User: What surface does this antibody Fv cover on its target, DNA-directed RNA polymerase subunit beta from Nocardia, or possibly one domain of it?

Target: MQALREYRARQLAGAPPTRGAGSAADTLHSRCAFYRDECGLNARVDPLTERIVVTSGSTLAAVTVPAELAGRARIYMQHRGITVGPIISHPRSSRWTFLVRPDVPTDPAAAAPLFARQVSVIGPGTPIALPSPGPRQAGYRCWVHPPTDGLPSGLVVVRAVCACAPLDRYRPGGERL

Starting design: VH: QVQLQQSDAELVKPGASVKISCKASGYDFTDNNIHWVKQKPEQGLEWIGYIDSYNGRTKYNEKFKGKATLTADKSSSTAYMQLNSLTSEDSAVYFCKMGSHTYWGQGTTLTVSS VL: DIVMTQSQKFMSTSLGNRVSVTCKASQNVGDNLAWFQQKPGQSPKTLIYSAKYRYSGVPDRFTGSGSGTDFTLTINNVQSEDLAEYFCQQDYMGSHTFGGGTKLEIK

The two are predicted to dock like this:
């Protein structure tokens, strides 16, 4: 019940602010334009799925984190004045996705600590769905943190995540020492 | 230690321009946006805008578009706010701050007087 | 823009009392709200971020609560150094806006 209430509060925070008297409705295409023009995201509408997507690559990457750990990492970053950047909630999987600058190391030695924490770095060329407008039921993605304030370093985000989940209490396979 | 050091107080005539600096130290300048805030005596705070110190992208409060111009110089870890066409309504203390919530500069008092 | 309203411009209290400063947003901002303290002649100091989390070095007698549109900063066991003005700010999408401030006086 508490987790569902927190999810619903996050869902309500996902809409962009109402602009002044100008007739723009919050539609799939106008929301996509808002992401491009006001947020600096290279967003497009995928006509097959009717989703707004960005593609990971040379200007953007994504890091998907278990929601509880991601919440602690967000607070850790805010406490230090670090730009948090855009965070998308995925309620069905209980995960948050940070949109970041593409500076997360991809070698196996850098990847292993992330994998141990159930953290995924979204591979280049992979589309990432952004929150869409409209009346949606619980279980739809929403913004935990809005995309209006730029992207943080991906390296800084993964360091924050790791700082919030030390591994010295675990062995491979989940057994505690 | 994180510090935002702002330029000294300014006394200027109406119609002039001024450029206020905000030098950051104690952290990687490109990790945070720099926000600018106006405070008039006995009045509240007004958000002017921010600059993304990594890529130079700016966002402004509509009220300050055309009045303020935000820039940043990565090599000196310094953000700047230029205010144009000054009037007595621009007399205020101006703050820079790191990110949304954490460190504030000491403030720069601007007095516009004929 | 999202308007932040602090309806109490002045509050007066005695040492040791509990006071509550309120802030209302004109639309839902989730937990995207901060509280600042400004003592006379000083720059603002962050007290609370994300509606309820205390910034480092802030005494635990300061607590933040609320979400959506209604937010409260509570100061328990008021001390003489709490003489200040208190502001809320939303940092939800769009322009970031401040409340008008609440001045706390100690009798």
């Amino acid at each position: 019940m508490q987790a569902l209430r927190e999810y619903r509060a996050r869902q309500l925070a996902g809409a962009p602010p109402t602009r002044g008297a100008g007739s723009a409705a919050d539609t799939l295409h106008s929301r996509c334009a808002f992401y491009r023009d006001e947020c600096g995201l290279n967003a497009r509408v995928d006509p097959l799925t009717e989703r707004i997507v960005v593609t990971s690559g040379s200007t953007l990457a994504a890091v998907t984190v278990p929601a509880e750990l991601a919440g602690r990492a967000r607070i850790y970053m805010q406490h230090r004045g670090i730009t948090v950047g855009p965070i998308i909630s995925h309620p069905r999987s209980s995960r948050w996705t940070f949109l970041v600058r593409p500076d997360v190391p991809t070698d196996p030695a850098a990847a292993a600590p992330l994998f141990a924490r159930q953290v995924s770095v979204i591979g280049p060329g992979t589309p990432i769905a952004l929150p869409s407008p409209g009346p949606r039921q619980a279980g739809y993605r929403c913004w935990v943190h809005p995309p209006t304030d730029g992207l943080p370093s991906g390296l800084v985000v993964v360091r924050a995540v790791c700082a919030c989940a030390p591994l010295d209490r675990y062995r491979p396979g989940g057994e505690r020492l | 230690q994180v510090q935002l050091q702002q330029s000294d107080a300014e006394l200027v005539k109406p119609g002039a321009s001024v450029k206020i600096s905000c030098k950051a130290s104690g952290y990687d300048f490109t990790d945070n946006n720099i926000h600018w805030v106006k405070q008039k005596p006995e009045q509240g705070l007004e958000w002017i805008g921010y600059i993304d110190s990594y890529n130079g992208r700016t966002k402004y409060n509509e009220k300050f578009k055309g009045k303020a111009t935000l820039t940043a110089d990565k090599s000196s870890s310094t953000a700047y706010m230029q205010l144009n066409s000054l009037t007595s309504e621009d007399s205020a203390v101006y703050f820079c701050k790191m990110g949304s919530h954490t460190y504030w500069g000491q403030g720069t008092t601007l007095t516009v007087s004929s | 823009d999202i308007v932040m309203t602090q309806s109490q411009k002045f509050m007066s209290t005695s040492l040791g009392n509990r006071v509550s400063v309120t802030c209302k947003a004109s639309q839902n901002v989730g937990d995207n709200l901060a509280w600042f303290q400004q003592k006379p002649g000083q720059s603002p100091k962050t007290l609370i971020y994300s509606a309820k989390y205390r910034y480092s070095g802030v005494p635990d007698r300061f607590t933040g609560s609320g979400s959506g549109t209604d937010f409260t900063l509570t100061i328990n066991n008021v001390q003489s150094e709490d003489l200040a003005e208190y502001f809320c700010q939303q940092d939800y999408m769009g322009s970031h806006t401040f409340g008008g401030g609440t001045k706390l006086e100690i009798k």

Model: It covers a helix running from R74 to R80, the loop after it through G81 and T83, and a loop around P146 to D149, with A13 and R101 also in reach. The structures and effects described here come from prediction and may not reflect real binding. Antibody residues carry HC for heavy chain or LC for light chain, numbered sequentially along each, and unlabelled residues are the target's. Each round is compared with the template, the best design so far.

User: Is the LC swap N to G at position 28 beneficial, detrimental or neutral?

Model: Neutral, by prediction. LC N28, in CDR-L1, only grazes L12, and glycine makes no lasting contact, so there is probably little to lose. The starting design remains the template.

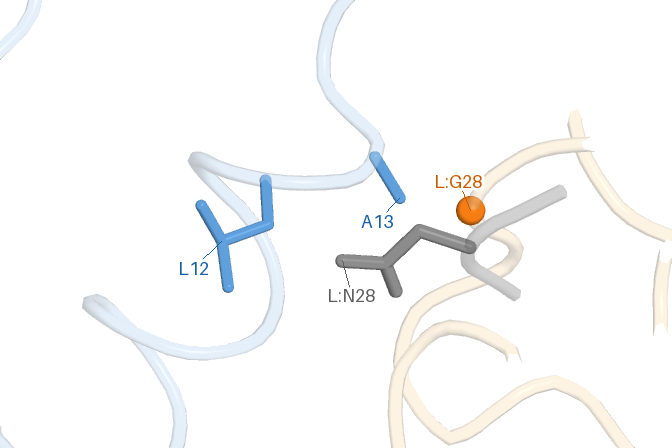
LC N to G at position 28 beside L12 and A13, with the old side chain gray, the new one orange and target residues blue. Each close-up shows one of several predicted models, with close polar atoms joined by dashes; the text goes by what most predictions agree on, which may be fewer bonds.

User: Is HC N to S at position 32 bad news for binding?

Model: No, it is predicted to be very good news, and this becomes the template. Both residues hydrogen-bond from CDR-H1 to the G81 backbone. Elsewhere, LC S56 gains a hydrogen bond to H79 and HC D31 loses one to T83. These contacts hardly explain so large a gain, but a smaller side chain may fit better against the target's loop.

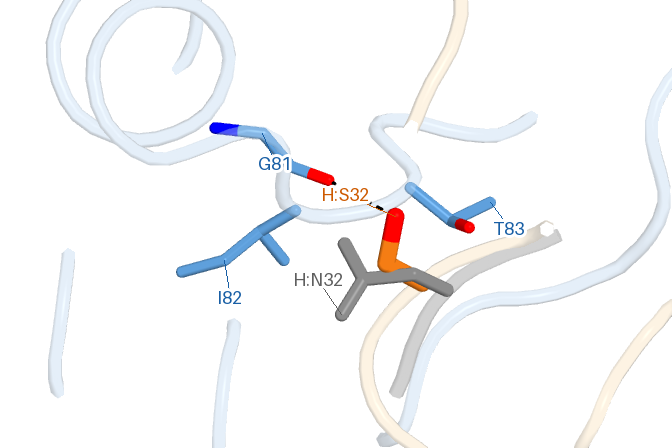
HC N to S at position 32, with G81, I82 and T83.

User: Do HC R to K at position 57 and LC M to S at position 93 together make a weaker binder?

Model: Not weaker, just equivalent in the model, so neither is kept. In CDR-H2, lysine loses arginine's hydrogen bond to the C39 backbone. In CDR-L3, methionine lies against P16, P17, P146 and P147, while serine reaches only P17. A new salt bridge from HC K59 to D149 may help offset the losses.

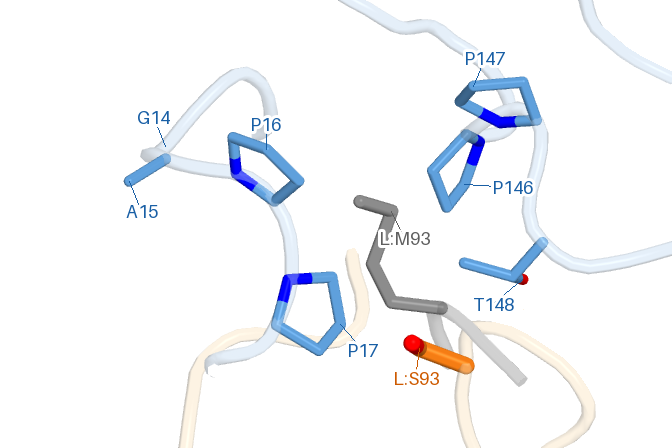
LC M to S at position 93, with P16, P17, P146 and P147.

User: Which label fits LC Y to M at position 92?

Model: The prediction is neutral, and the template stays. This CDR-L3 tyrosine rests on A13 and hydrogen-bonds to the backbone of A13 and A15. Methionine gives up those bonds but lies against A13 and P146, so nonpolar contact may be enough here.

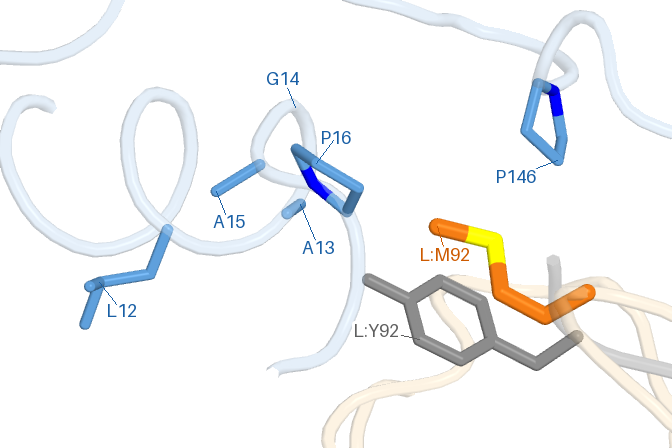
LC Y to M at position 92, with A13, A15 and P146.

User: Is HC Y to E at position 54 bad news?

Model: Neither good nor bad is expected, so it is dropped. The CDR-H2 tyrosine leans on R101, whereas glutamate scarcely reaches it despite their opposite charges. The binder shifts and HC D52 forms a salt bridge with R101 instead, perhaps compensating.

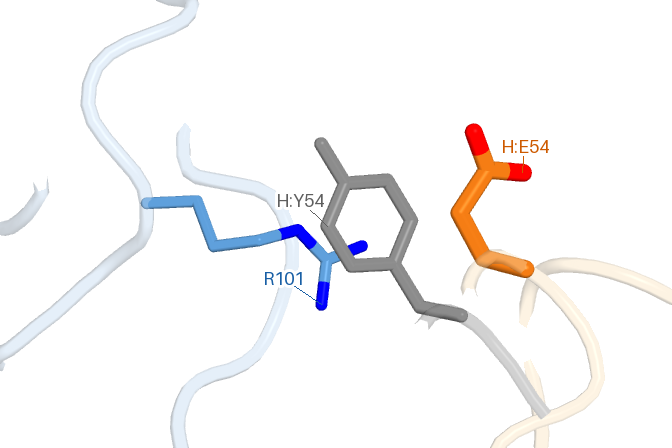
HC Y to E at position 54, with R101.

User: Does HC H to Y at position 101 weaken binding?

Model: Predicted binding is about equal, and the template holds. Histidine and tyrosine both just brush Q78 from CDR-H3, so the larger ring seems to find nothing more to hold.

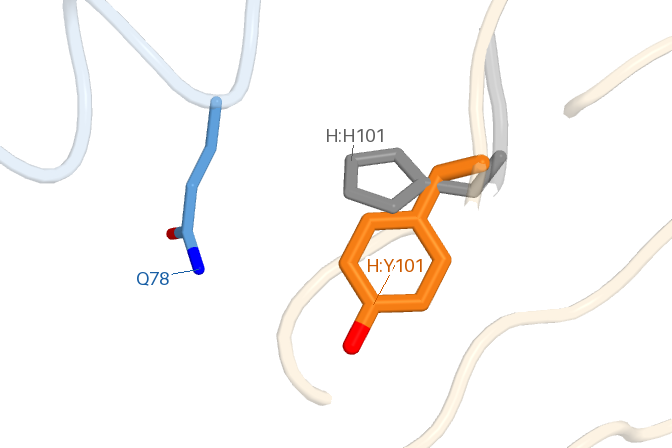
HC H to Y at position 101, with Q78.

User: And how would you label HC H to G at position 101?

Model: Neutral in the model, so histidine stays. The faint contact with Q78 disappears, while HC T102 gains a hydrogen bond to the G81 backbone and LC K52 a salt bridge with E6. With both a large ring and no side chain tolerated, this position appears to contribute little.

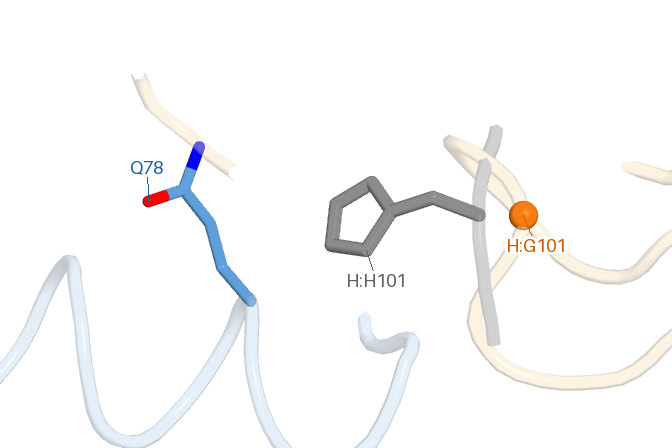
HC H to G at position 101, with Q78.

User: Is HC Y to V at position 50 bad news for the interface?

Model: It is predicted to be neither good nor bad, and is not adopted. The CDR-H2 tyrosine hydrogen-bonds to the T148 backbone and presses against D149, while the shorter valine holds no steady contact. The contacts leave it unclear why that costs nothing overall.

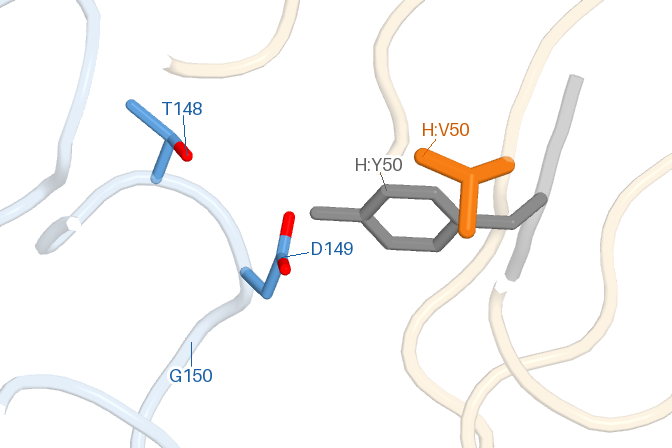
HC Y to V at position 50, with T148, D149 and G150.

User: Does LC D to Y at position 31 give a weaker binder?

Model: An equivalent one, according to the prediction, so the template is unchanged. The CDR-L1 aspartate forms salt bridges with R10 and R74, and uncharged tyrosine finds no stable partner. HC K59 gains a salt bridge with E38, which might compensate, and charge pairs exposed to water often add little anyway.

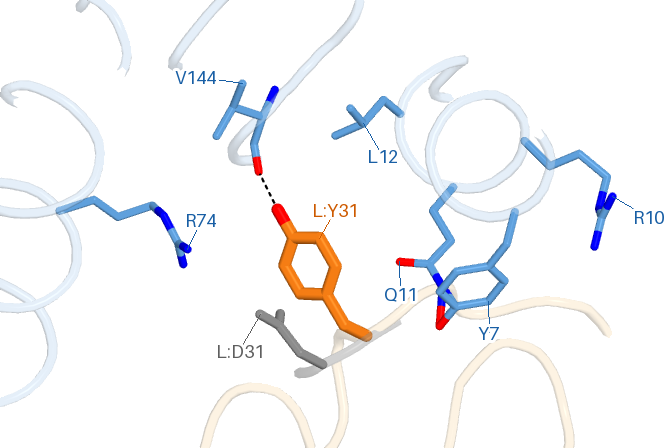
LC D to Y at position 31, with R10 and R74 among the nearby residues.

User: What is the verdict on HC R to T at position 57 with LC Y to S at position 53?

Model: Computed as neutral, and neither carries forward. Threonine loses the hydrogen bond to the C39 backbone, and in CDR-L2 serine keeps little of tyrosine's contact with I75. New links, including LC N32 to R74 and HC K59 to D149, may balance that.

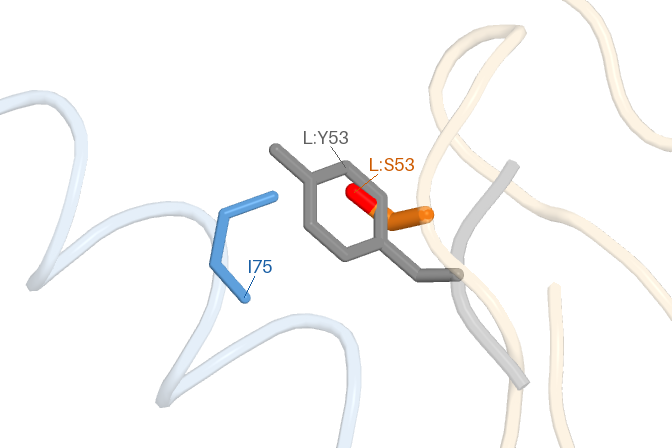
LC Y to S at position 53, with I75.

User: Is HC S to A at position 32 bad news?

Model: Neither good nor bad in the model, and serine stays. Alanine lacks the hydroxyl that bonds to the G81 backbone, and only skims G81 and T83. This suggests that serine's advantage over asparagine lies in its size more than its hydrogen bond.

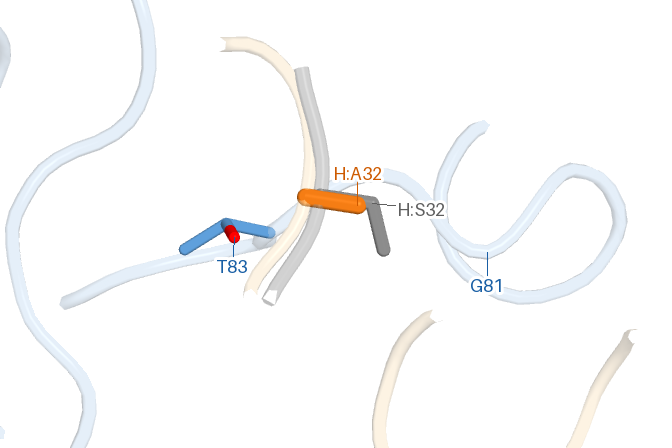
HC S to A at position 32, with G81 and T83.

User: Is the binder weaker with HC D to N at position 52?

Model: It is expected to bind about as well, so the swap is left out. The CDR-H2 aspartate barely meets G150, and asparagine is similarly loose against D149 and G150. Removing a negative charge near D149 brings no evident benefit.

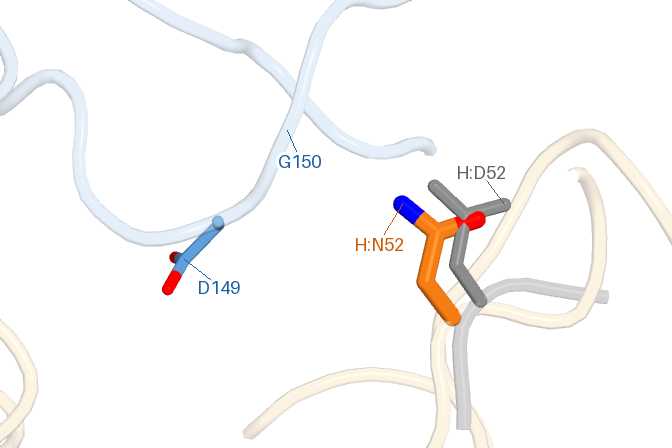
HC D to N at position 52, with D149 and G150.

User: Which label suits HC G to S at position 99 with LC K to S at position 52?

Model: Beneficial, by prediction, and both enter the template. In CDR-H3, glycine only grazes G81, whereas serine sits against T83 and hydrogen-bonds to it. LC position 52, in CDR-L2, has no steady contact before or after. The binder also shifts, bringing HC S100 onto Q78, LC N32 to R74 and HC K59 to D149, while LC M93 leaves P147. The new T83 contact is a plausible cause, but neither swap is tested alone.

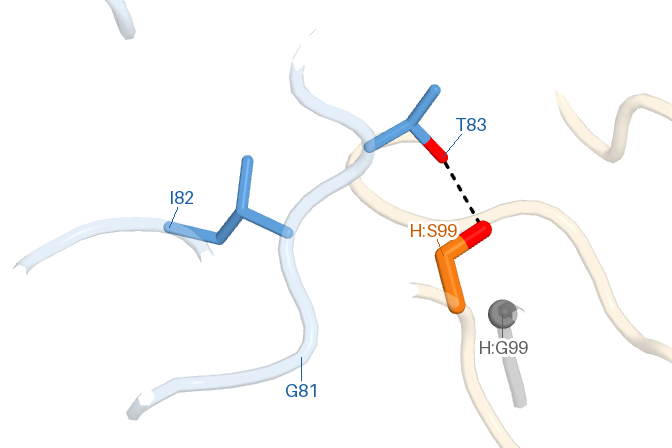
HC G to S at position 99, with G81, I82 and T83.

User: Is HC S to N at position 32 bad news in this template?

Model: Yes, it is predicted to be very bad news, so serine remains. Asparagine still bonds to the G81 backbone, but HC S99 no longer sits against T83, and the hydrogen bonds from HC K59 to the T148 backbone and LC N32 to H145 disappear. The bulkier amide probably keeps the antibody from seating well.

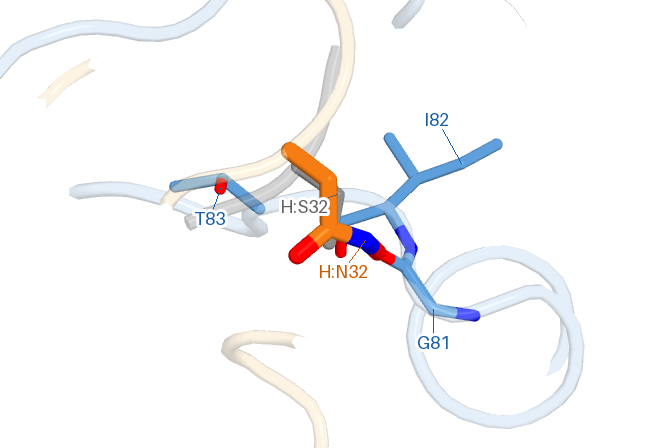
HC S to N at position 32, with G81, I82 and T83.

User: Does LC Y to K at position 53 weaken the binder?

Model: The model finds it equivalent, and the template stands. Lysine lies against I75 as tyrosine does, presumably through the nonpolar part of its side chain. LC S56 loses its bond to H79 and LC M93 its contact with P146, without apparent cost.

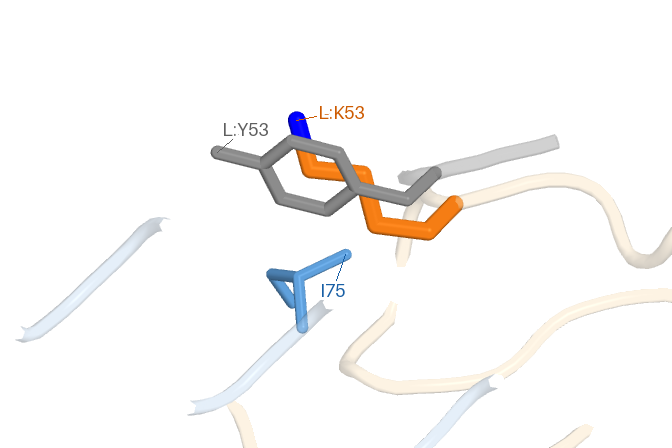
LC Y to K at position 53, with I75.

User: Which design comes out best overall?

Model: The one combining HC N to S at position 32, HC G to S at position 99 and LC K to S at position 52. It is predicted to bind far better than the start, with a confidently modelled interface.

Final design: VH: QVQLQQSDAELVKPGASVKISCKASGYDFTDSNIHWVKQKPEQGLEWIGYIDSYNGRTKYNEKFKGKATLTADKSSSTAYMQLNSLTSEDSAVYFCKMSSHTYWGQGTTLTVSS VL: DIVMTQSQKFMSTSLGNRVSVTCKASQNVGDNLAWFQQKPGQSPKTLIYSASYRYSGVPDRFTGSGSGTDFTLTINNVQSEDLAEYFCQQDYMGSHTFGGGTKLEIK

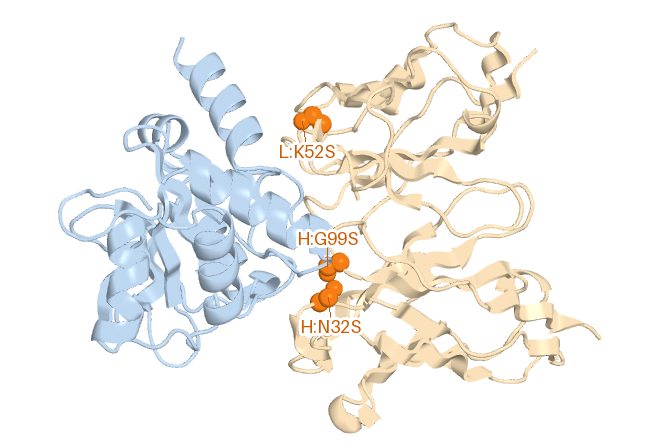
The whole final complex, with the target pale blue, the binder pale orange and side chains that differ from the start as orange spheres.

User: So what does this target want from a binder?

Model: The predictions favor a close fit against the G81 to T83 loop. HC position 32 needs a small side chain, serine or alanine. Serine at HC position 99 supplies a hydroxyl for T83, though its benefit is seen only alongside LC S52. HC D31 and HC N33 add backbone hydrogen bonds to T83.

Around that loop, LC Y49 and LC Y55 lay aromatic rings against the helix at H79, LC S50 and LC N32 offer polar groups to Q78 and R74, and HC K59 pairs its positive charge with D149. None of these is swapped, so their importance is inferred from contacts alone.

HC positions 50, 52, 54, 57 and 101 and LC positions 28, 31, 53, 92 and 93 accept the swaps tried with no clear gain or loss. The thing to avoid is asparagine at HC position 32, and by inference other bulky residues there, even ones that can hydrogen-bond to G81.